User: Which surface does this nanobody cover on its target, a DUF5615 family PIN-like protein from the Patescibacteria group?

Target: MKFLFDENIGWRVVEFFKMQDYDIKSALDELRGESDKKILKIAYQEKRIIVTLDKDFCSFIFKDFIHCHGVILLRLSNESQENIINALKNVLENTGDELHGSFLVVNDDNVRIRKI

Starting nanobody: DVQLVESGGGLVQAGGSLRVSCAASGRTSSLISMGWFRQAPGKEREFVAAILLLIDSTYYADSVKGRFTISRDSAKNTVYLQMNSLKPEDTAVYYCAAYSLGGDDTDPGGRGSAYWGQGTQVTVSS

The predicted pose of the binder on its target:
Amino acid sequence: MKFLFDENIGWRVVEFFKMQDYDIKSALDELRGESDKKILKIAYQEKRIIVTLDKDFCSFIFKDFIHCHGVILLRLSNESQENIINALKNVLENTGDELHGSFLVVNDDNVRIRKI
Amino acid sequence: DVQLVESGGGLVQAGGSLRVSCAASGRTSSLISMGWFRQAPGKEREFVAAILLLIDSTYYADSVKGRFTISRDSAKNTVYLQMNSLKPEDTAVYYCAAYSLGGDDTDPGGRGSAYWGQGTQVTVSS
Repeated sequence: MKFLFDENIGWRVVEFFKMQDYDIKSALDELRGESDKKILKIAYQEKRIIVTLDKDFCSFIFKDFIHCHGVILLRLSNESQENIINALKNVLENTGDELHGSFLVVNDDNVRIRKI
Repeated sequence: DVQLVESGGGLVQAGGSLRVSCAASGRTSSLISMGWFRQAPGKEREFVAAILLLIDSTYYADSVKGRFTISRDSAKNTVYLQMNSLKPEDTAVYYCAAYSLGGDDTDPGGRGSAYWGQGTQVTVSS
């Protein structure tokens, strides 16, 4: 399962999950200067699930009906890199194969999901 | 499949208010968002407002912020657009739209689907 982390996800989070053998493309590291729509197109072409903190980034998906393989939207009250790592670890361990074709919203206390 | 049924369009004086609604039926559990687009004669269809169904986050075009409010009734899979302080430039056909991430296994890459209503005319007279 492949992921694209948007530019708001810091390098420490990216490194942690790469060390866990996840296939991650980081917009911060690899796609600097690209438009949000271009980043979404690349994620679709490479079959990557999008991970983002930014609901406005997500708005391009439904304003322009951009194709995607899945979305994890993080809505955390504490956006420290450590808290993002912990939230993503929980989602990846507990949701597994359901991530593909799903739109997840991850809050402090719960995960909400819309599946294909 | 998803079917969208719109209601509430009409003629209204500038400064007035109008509420349009859109009821969704069918495979609504896969919908990510519902919202509204509009198209005036000779212009491209433009985004007006949307709601992200999982968390009720709302989004508006700059031209309607502060005047239009999108809301929904989750029990009925219905979204509403309350349009206040209407201007002649708001005159358009208003289309309900819904979006899902769903694709089938024969469509490589799992592409999503957009669903459209038939549109309802809103006319704002000066």

Model: It covers a helix bearing target F62, the following loop with F65 and H67, and strands carrying F103, V105 and R114. Numbering runs sequentially along each chain, without an antibody scheme. Every structure here, and every gain or loss in binding, is computed rather than measured.

User: The first trial changes L to Y at position 101 and G to F at 110, both in CDR3. Would this variant lose grip?

Model: Yes, its predicted grip loosens. Binder L101 lies against target C68, S102 and F103, while G110 grazes target Y44 and C68. The variant has no reliable pose; the added rings may crowd the site.

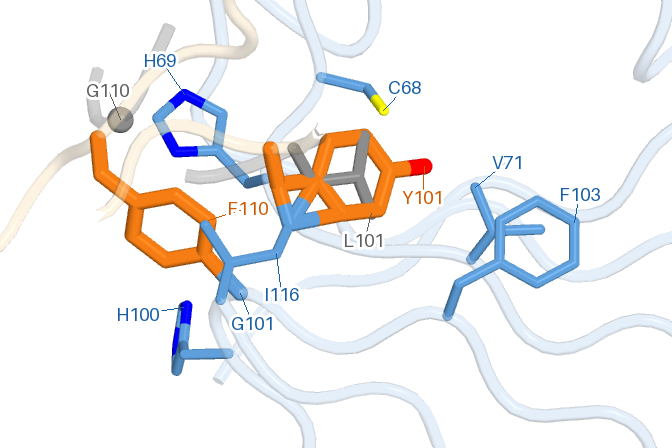
L to Y at position 101 and G to F at 110 near target C68 and F103, with old side chains gray, new ones orange and target residues blue. The close-ups each come from a single predicted structure, whose polar contacts are dashed; only those that persist from model to model count as bonds in the text.

User: Is the interaction likely to be reinforced by S to Y at position 113?

Model: No, likely undermined. This CDR3 serine has no steady target contact, and the tyrosine variant cannot be placed confidently, so contacts offer no explanation.

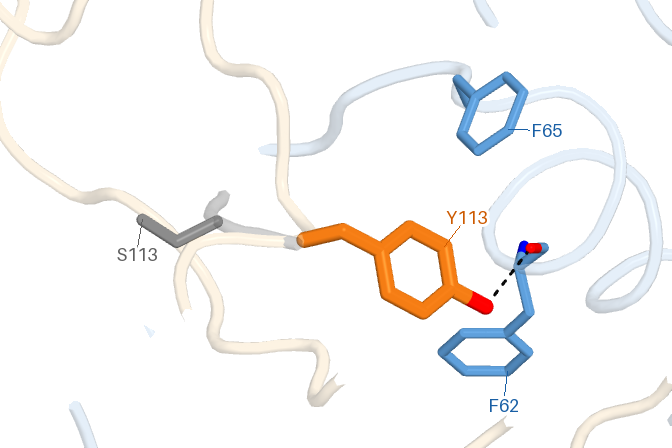
S to Y at position 113, with target F62 and F65.

User: What's the verdict on S to Y at position 33 with P to S at 108?

Model: Favourable: predicted binding improves, and this becomes the working design. In CDR1, serine touches only target F62; tyrosine also reaches S59 and hydrogen-bonds to the C58 backbone. In CDR3, position 108 loses its backbone bond to target Y44. The ring plausibly fills space along the helix, though neither mutation is tested alone.

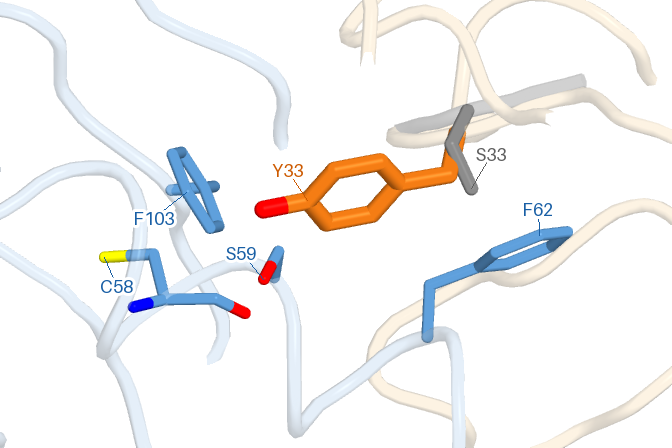
S to Y at position 33, with target C58, S59 and F62.

User: Would grip suffer with L to F at position 52, I to L at 55, Y to E at 99 and L to K at 101?

Model: Yes, modelled grip loosens sharply, with no dependable pose. In CDR2, L52 and I55 cover target F103 and V105. In CDR3, Y99 covers target I61, F62 and F65, and L101 meets F103. Placing charges on these greasy patches is probably costly.

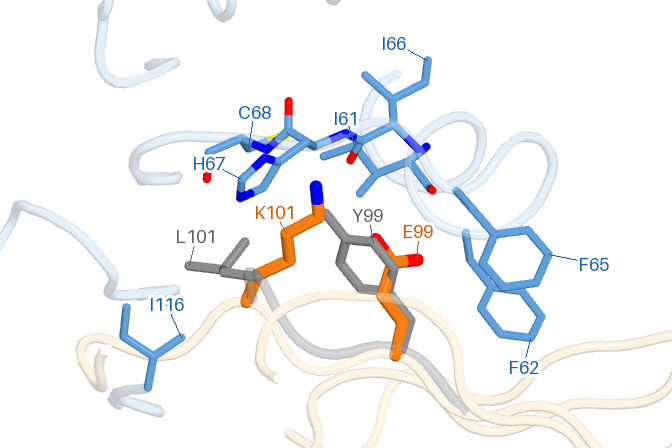
L to K at position 101 and Y to E at 99, laid onto the earlier pose near target F62, F65 and I116.

User: Is binding likely to be reinforced by S to R at position 30, Y to T at 33, D to A at 104 and R to K at 111?

Model: No, likely badly undermined. Binder R30 and K111 make firmer contact with target I116 and H67, respectively. But T33 keeps only target F62, and A104 in CDR3 drops a hydrogen bond to target H100. Those losses may outweigh the gains.

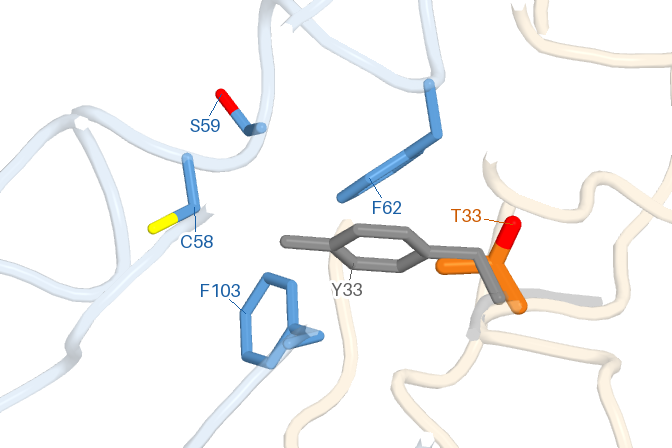
Y to T at position 33, with target C58, S59 and F62.

User: What's the verdict on A to V at position 50 with Y to L at 99?

Model: Unfavourable, with much weaker predicted binding. CDR2 position 50 touches target F62 either way. Leucine at 99 keeps target I61 and F62 but loses F65 and the hydrogen bond to the I66 backbone, suggesting that greasiness alone cannot replace tyrosine.

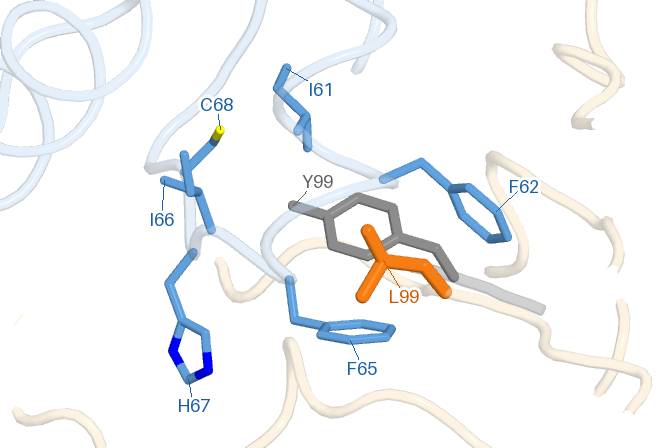
Y to L at position 99, with target I61, F62, F65 and I66.

User: Would S to D at position 57 with A to G at 114 cost any grip?

Model: No, predicted grip tightens, and both join the working design. CDR2's serine only brushes target K55, whereas aspartate forms a salt bridge with target R75. Glycine in CDR3 gives up most contact with target F65, so charge pairing is the likelier contributor.

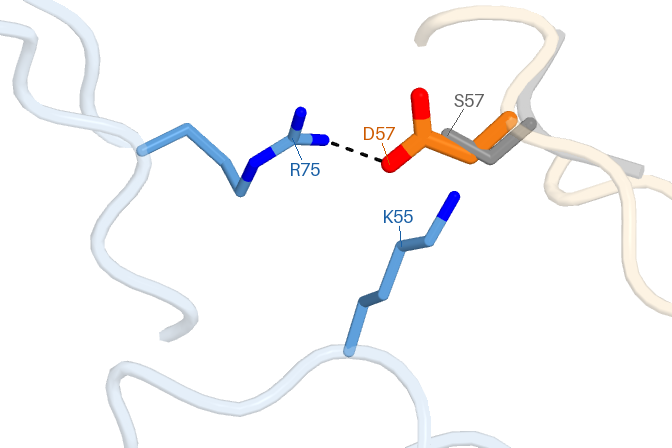
S to D at position 57, with target K55 and R75.

User: Is A to L at position 98 likely to reinforce the interaction?

Model: Yes, likely reinforced, and the working design keeps it. Either CDR3 residue only skims target F62 and F65, so the effect seems indirect. Binder S30 gains a hydrogen bond to the target K115 backbone and Y33 reaches target I61, although Y99 leaves target F65.

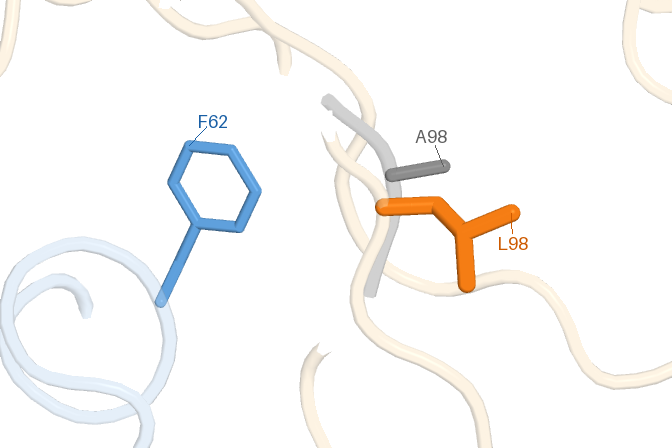
A to L at position 98, with target F62.

User: What's the verdict on D to W at position 57, T to D at 58, Y to V at 99 and G to V at 114?

Model: Unfavourable: predicted binding falls steeply, and no credible pose emerges. Binder T58 and G114 hardly touch the target. However, tryptophan cannot preserve the salt bridge to target R75, and valine lacks the hydroxyl that lets Y99 bond to the target's I66 and C68 backbone. Either loss could matter.

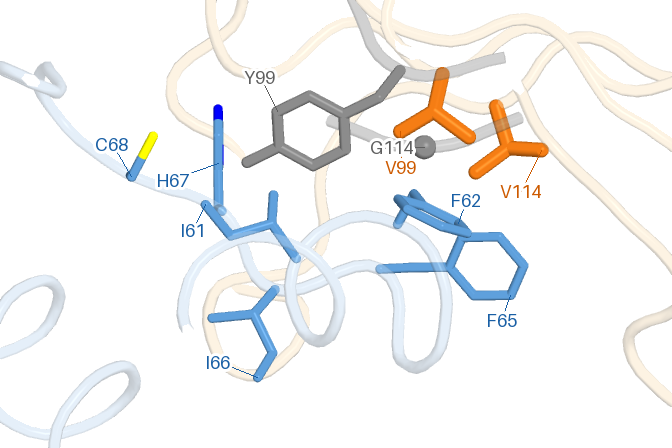
Y to V at position 99 and G to V at 114, with target F62, F65, I66 and C68.

User: Would grip loosen with I to D at position 55, S to T at 100, R to I at 111 and S to Y at 113?

Model: No, it is predicted to tighten, and all four enter the working design. Position 55 trades contact with target V105 for a salt bridge to R75, plausibly the main benefit. In CDR3, position 100 stays clear of the target, I111 keeps contact with target Y44 without arginine's hydrogen bond, and Y113 loses serine's bond to target H67. That tyrosine fares poorly alone earlier, so its company may matter.

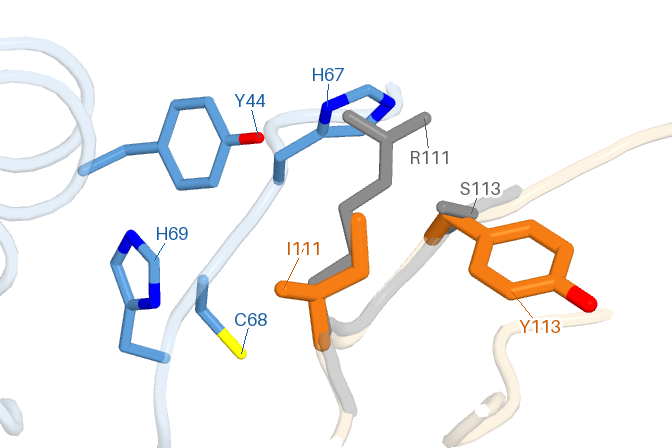
R to I at position 111 and S to Y at 113, with target Y44 and H67.

User: Are R to S at position 27 and I to A at 111 likely to strengthen the interaction?

Model: No, they likely undermine it. CDR1's R27 rests on target I116 and binder I111 on target Y44. The shorter replacements largely give up that coverage, and new contacts with target H67 apparently cannot compensate.

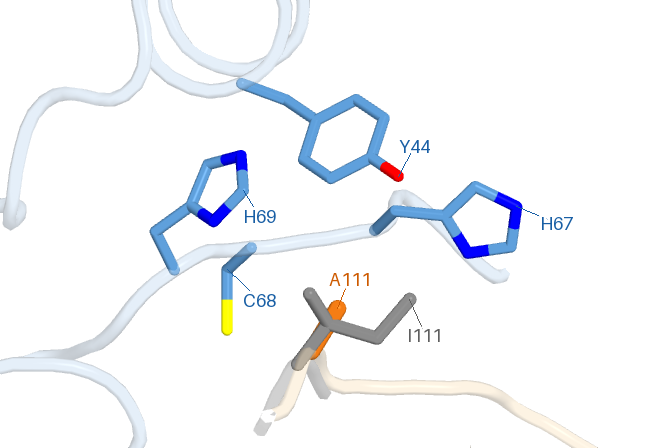
I to A at position 111, with target Y44 and C68.

User: What's the verdict on L to I at position 54 with G to D at 114?

Model: Unfavourable, with far weaker modelled binding. CDR2's leucine spans target F103, V105 and R112 through R114. Isoleucine, which branches nearer the backbone, loses F103 and the backbone bond to R112. Binder D114 also sets a charge against target F65, so either mutation could be responsible.

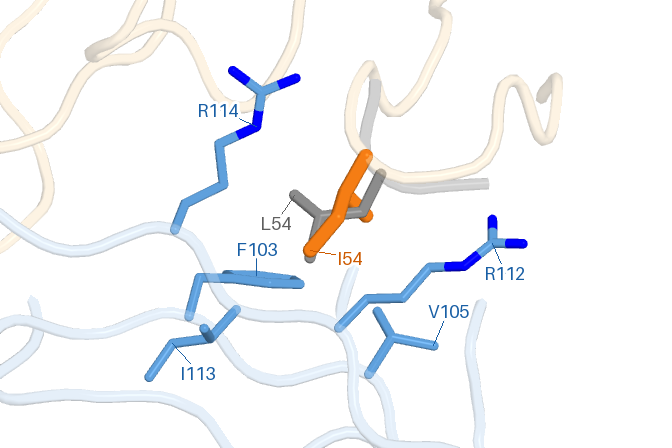
L to I at position 54, with target F103, V105 and R112.

User: Would L to V at position 53 lose grip?

Model: Yes, computed grip loosens. Both side chains at this CDR2 position merely graze target R114. Contacts shift elsewhere, including loss of binder S30's bond to target K115, but they do not clearly explain the decline.

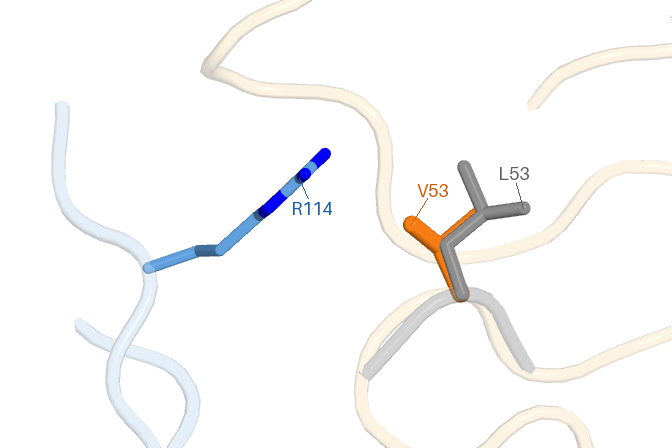
L to V at position 53, with target R114.

User: Is binding likely to be reinforced by Y to A at position 33, L to I at 54, D to N at 57 and Y to F at 99?

Model: No, likely severely undermined, leaving no trustworthy pose. Alanine removes the ring on the target helix, and isoleucine reshapes a strand contact. Asparagine lacks the charge that pairs with target K55 and R75, while phenylalanine lacks the hydroxyl that bonds to the target loop. Their separate costs are unknown.

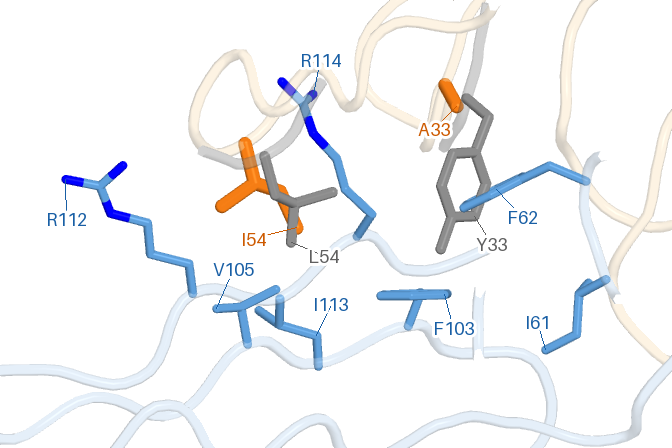
L to I at position 54 and Y to A at 33, with target F62, F103 and V105.

User: What's the verdict on Y to A at position 33, L to A at 98, G to P at 102 and G to S at 103?

Model: Unfavourable, with a large predicted loss. Binder A33 retains target F62 but loses S59, I61 and F103. The CDR3 mutations erase only faint contacts, though they undo the helpful leucine and may stiffen the loop.

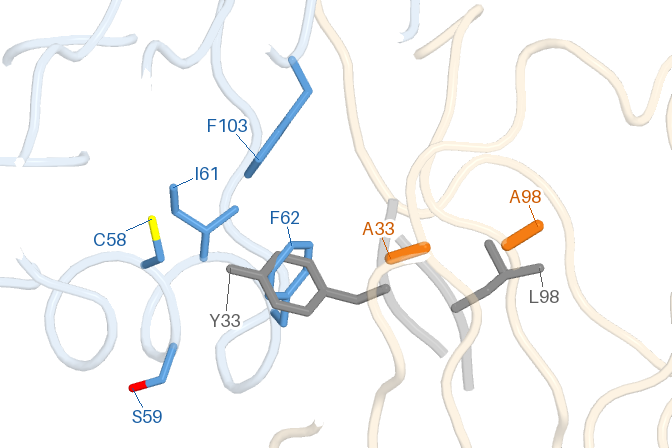
Y to A at position 33 and L to A at 98, with target S59, I61, F62 and F103.

User: Which design comes out best, and what does this target want?

Model: The working design from trial 10, with a confidently modelled interface and far better predicted binding than the start.

Final nanobody: DVQLVESGGGLVQAGGSLRVSCAASGRTSSLIYMGWFRQAPGKEREFVAAILLLDDDTYYADSVKGRFTISRDSAKNTVYLQMNSLKPEDTAVYYCALYTLGGDDTDSGGIGYGYWGQGTQVTVSS

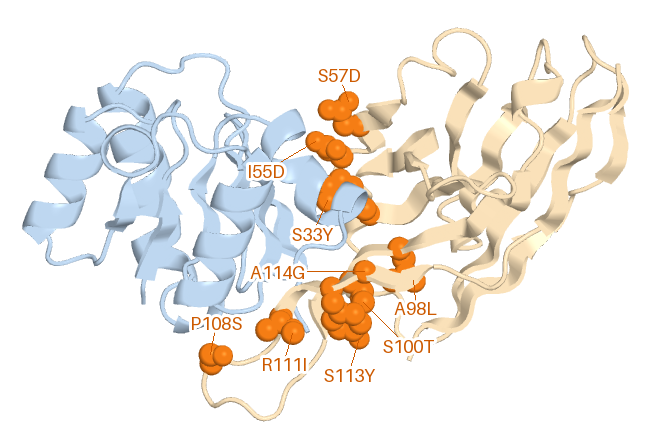
The final complex, with the target pale blue, the binder pale orange and side chains that differ from the start as orange spheres.

The predictions favour tyrosines at binder positions 33 and 99 around target I61 and F62, with Y99 bonding to the loop backbone. Binder framework residues F37, F47 and W116 cover the F62 to F65 stretch. The target strands suit leucine at binder 54, its K55 and R75 patch suits aspartates at 55 and 57, and its Y44 suits a sizeable side chain at 111. Leucines at binder 53 and 98 appear to help indirectly.

The predictions argue against shrinking Y33, replacing Y99, removing the charge at 57 or putting charges against the aromatic patches, although that evidence comes from combined mutations.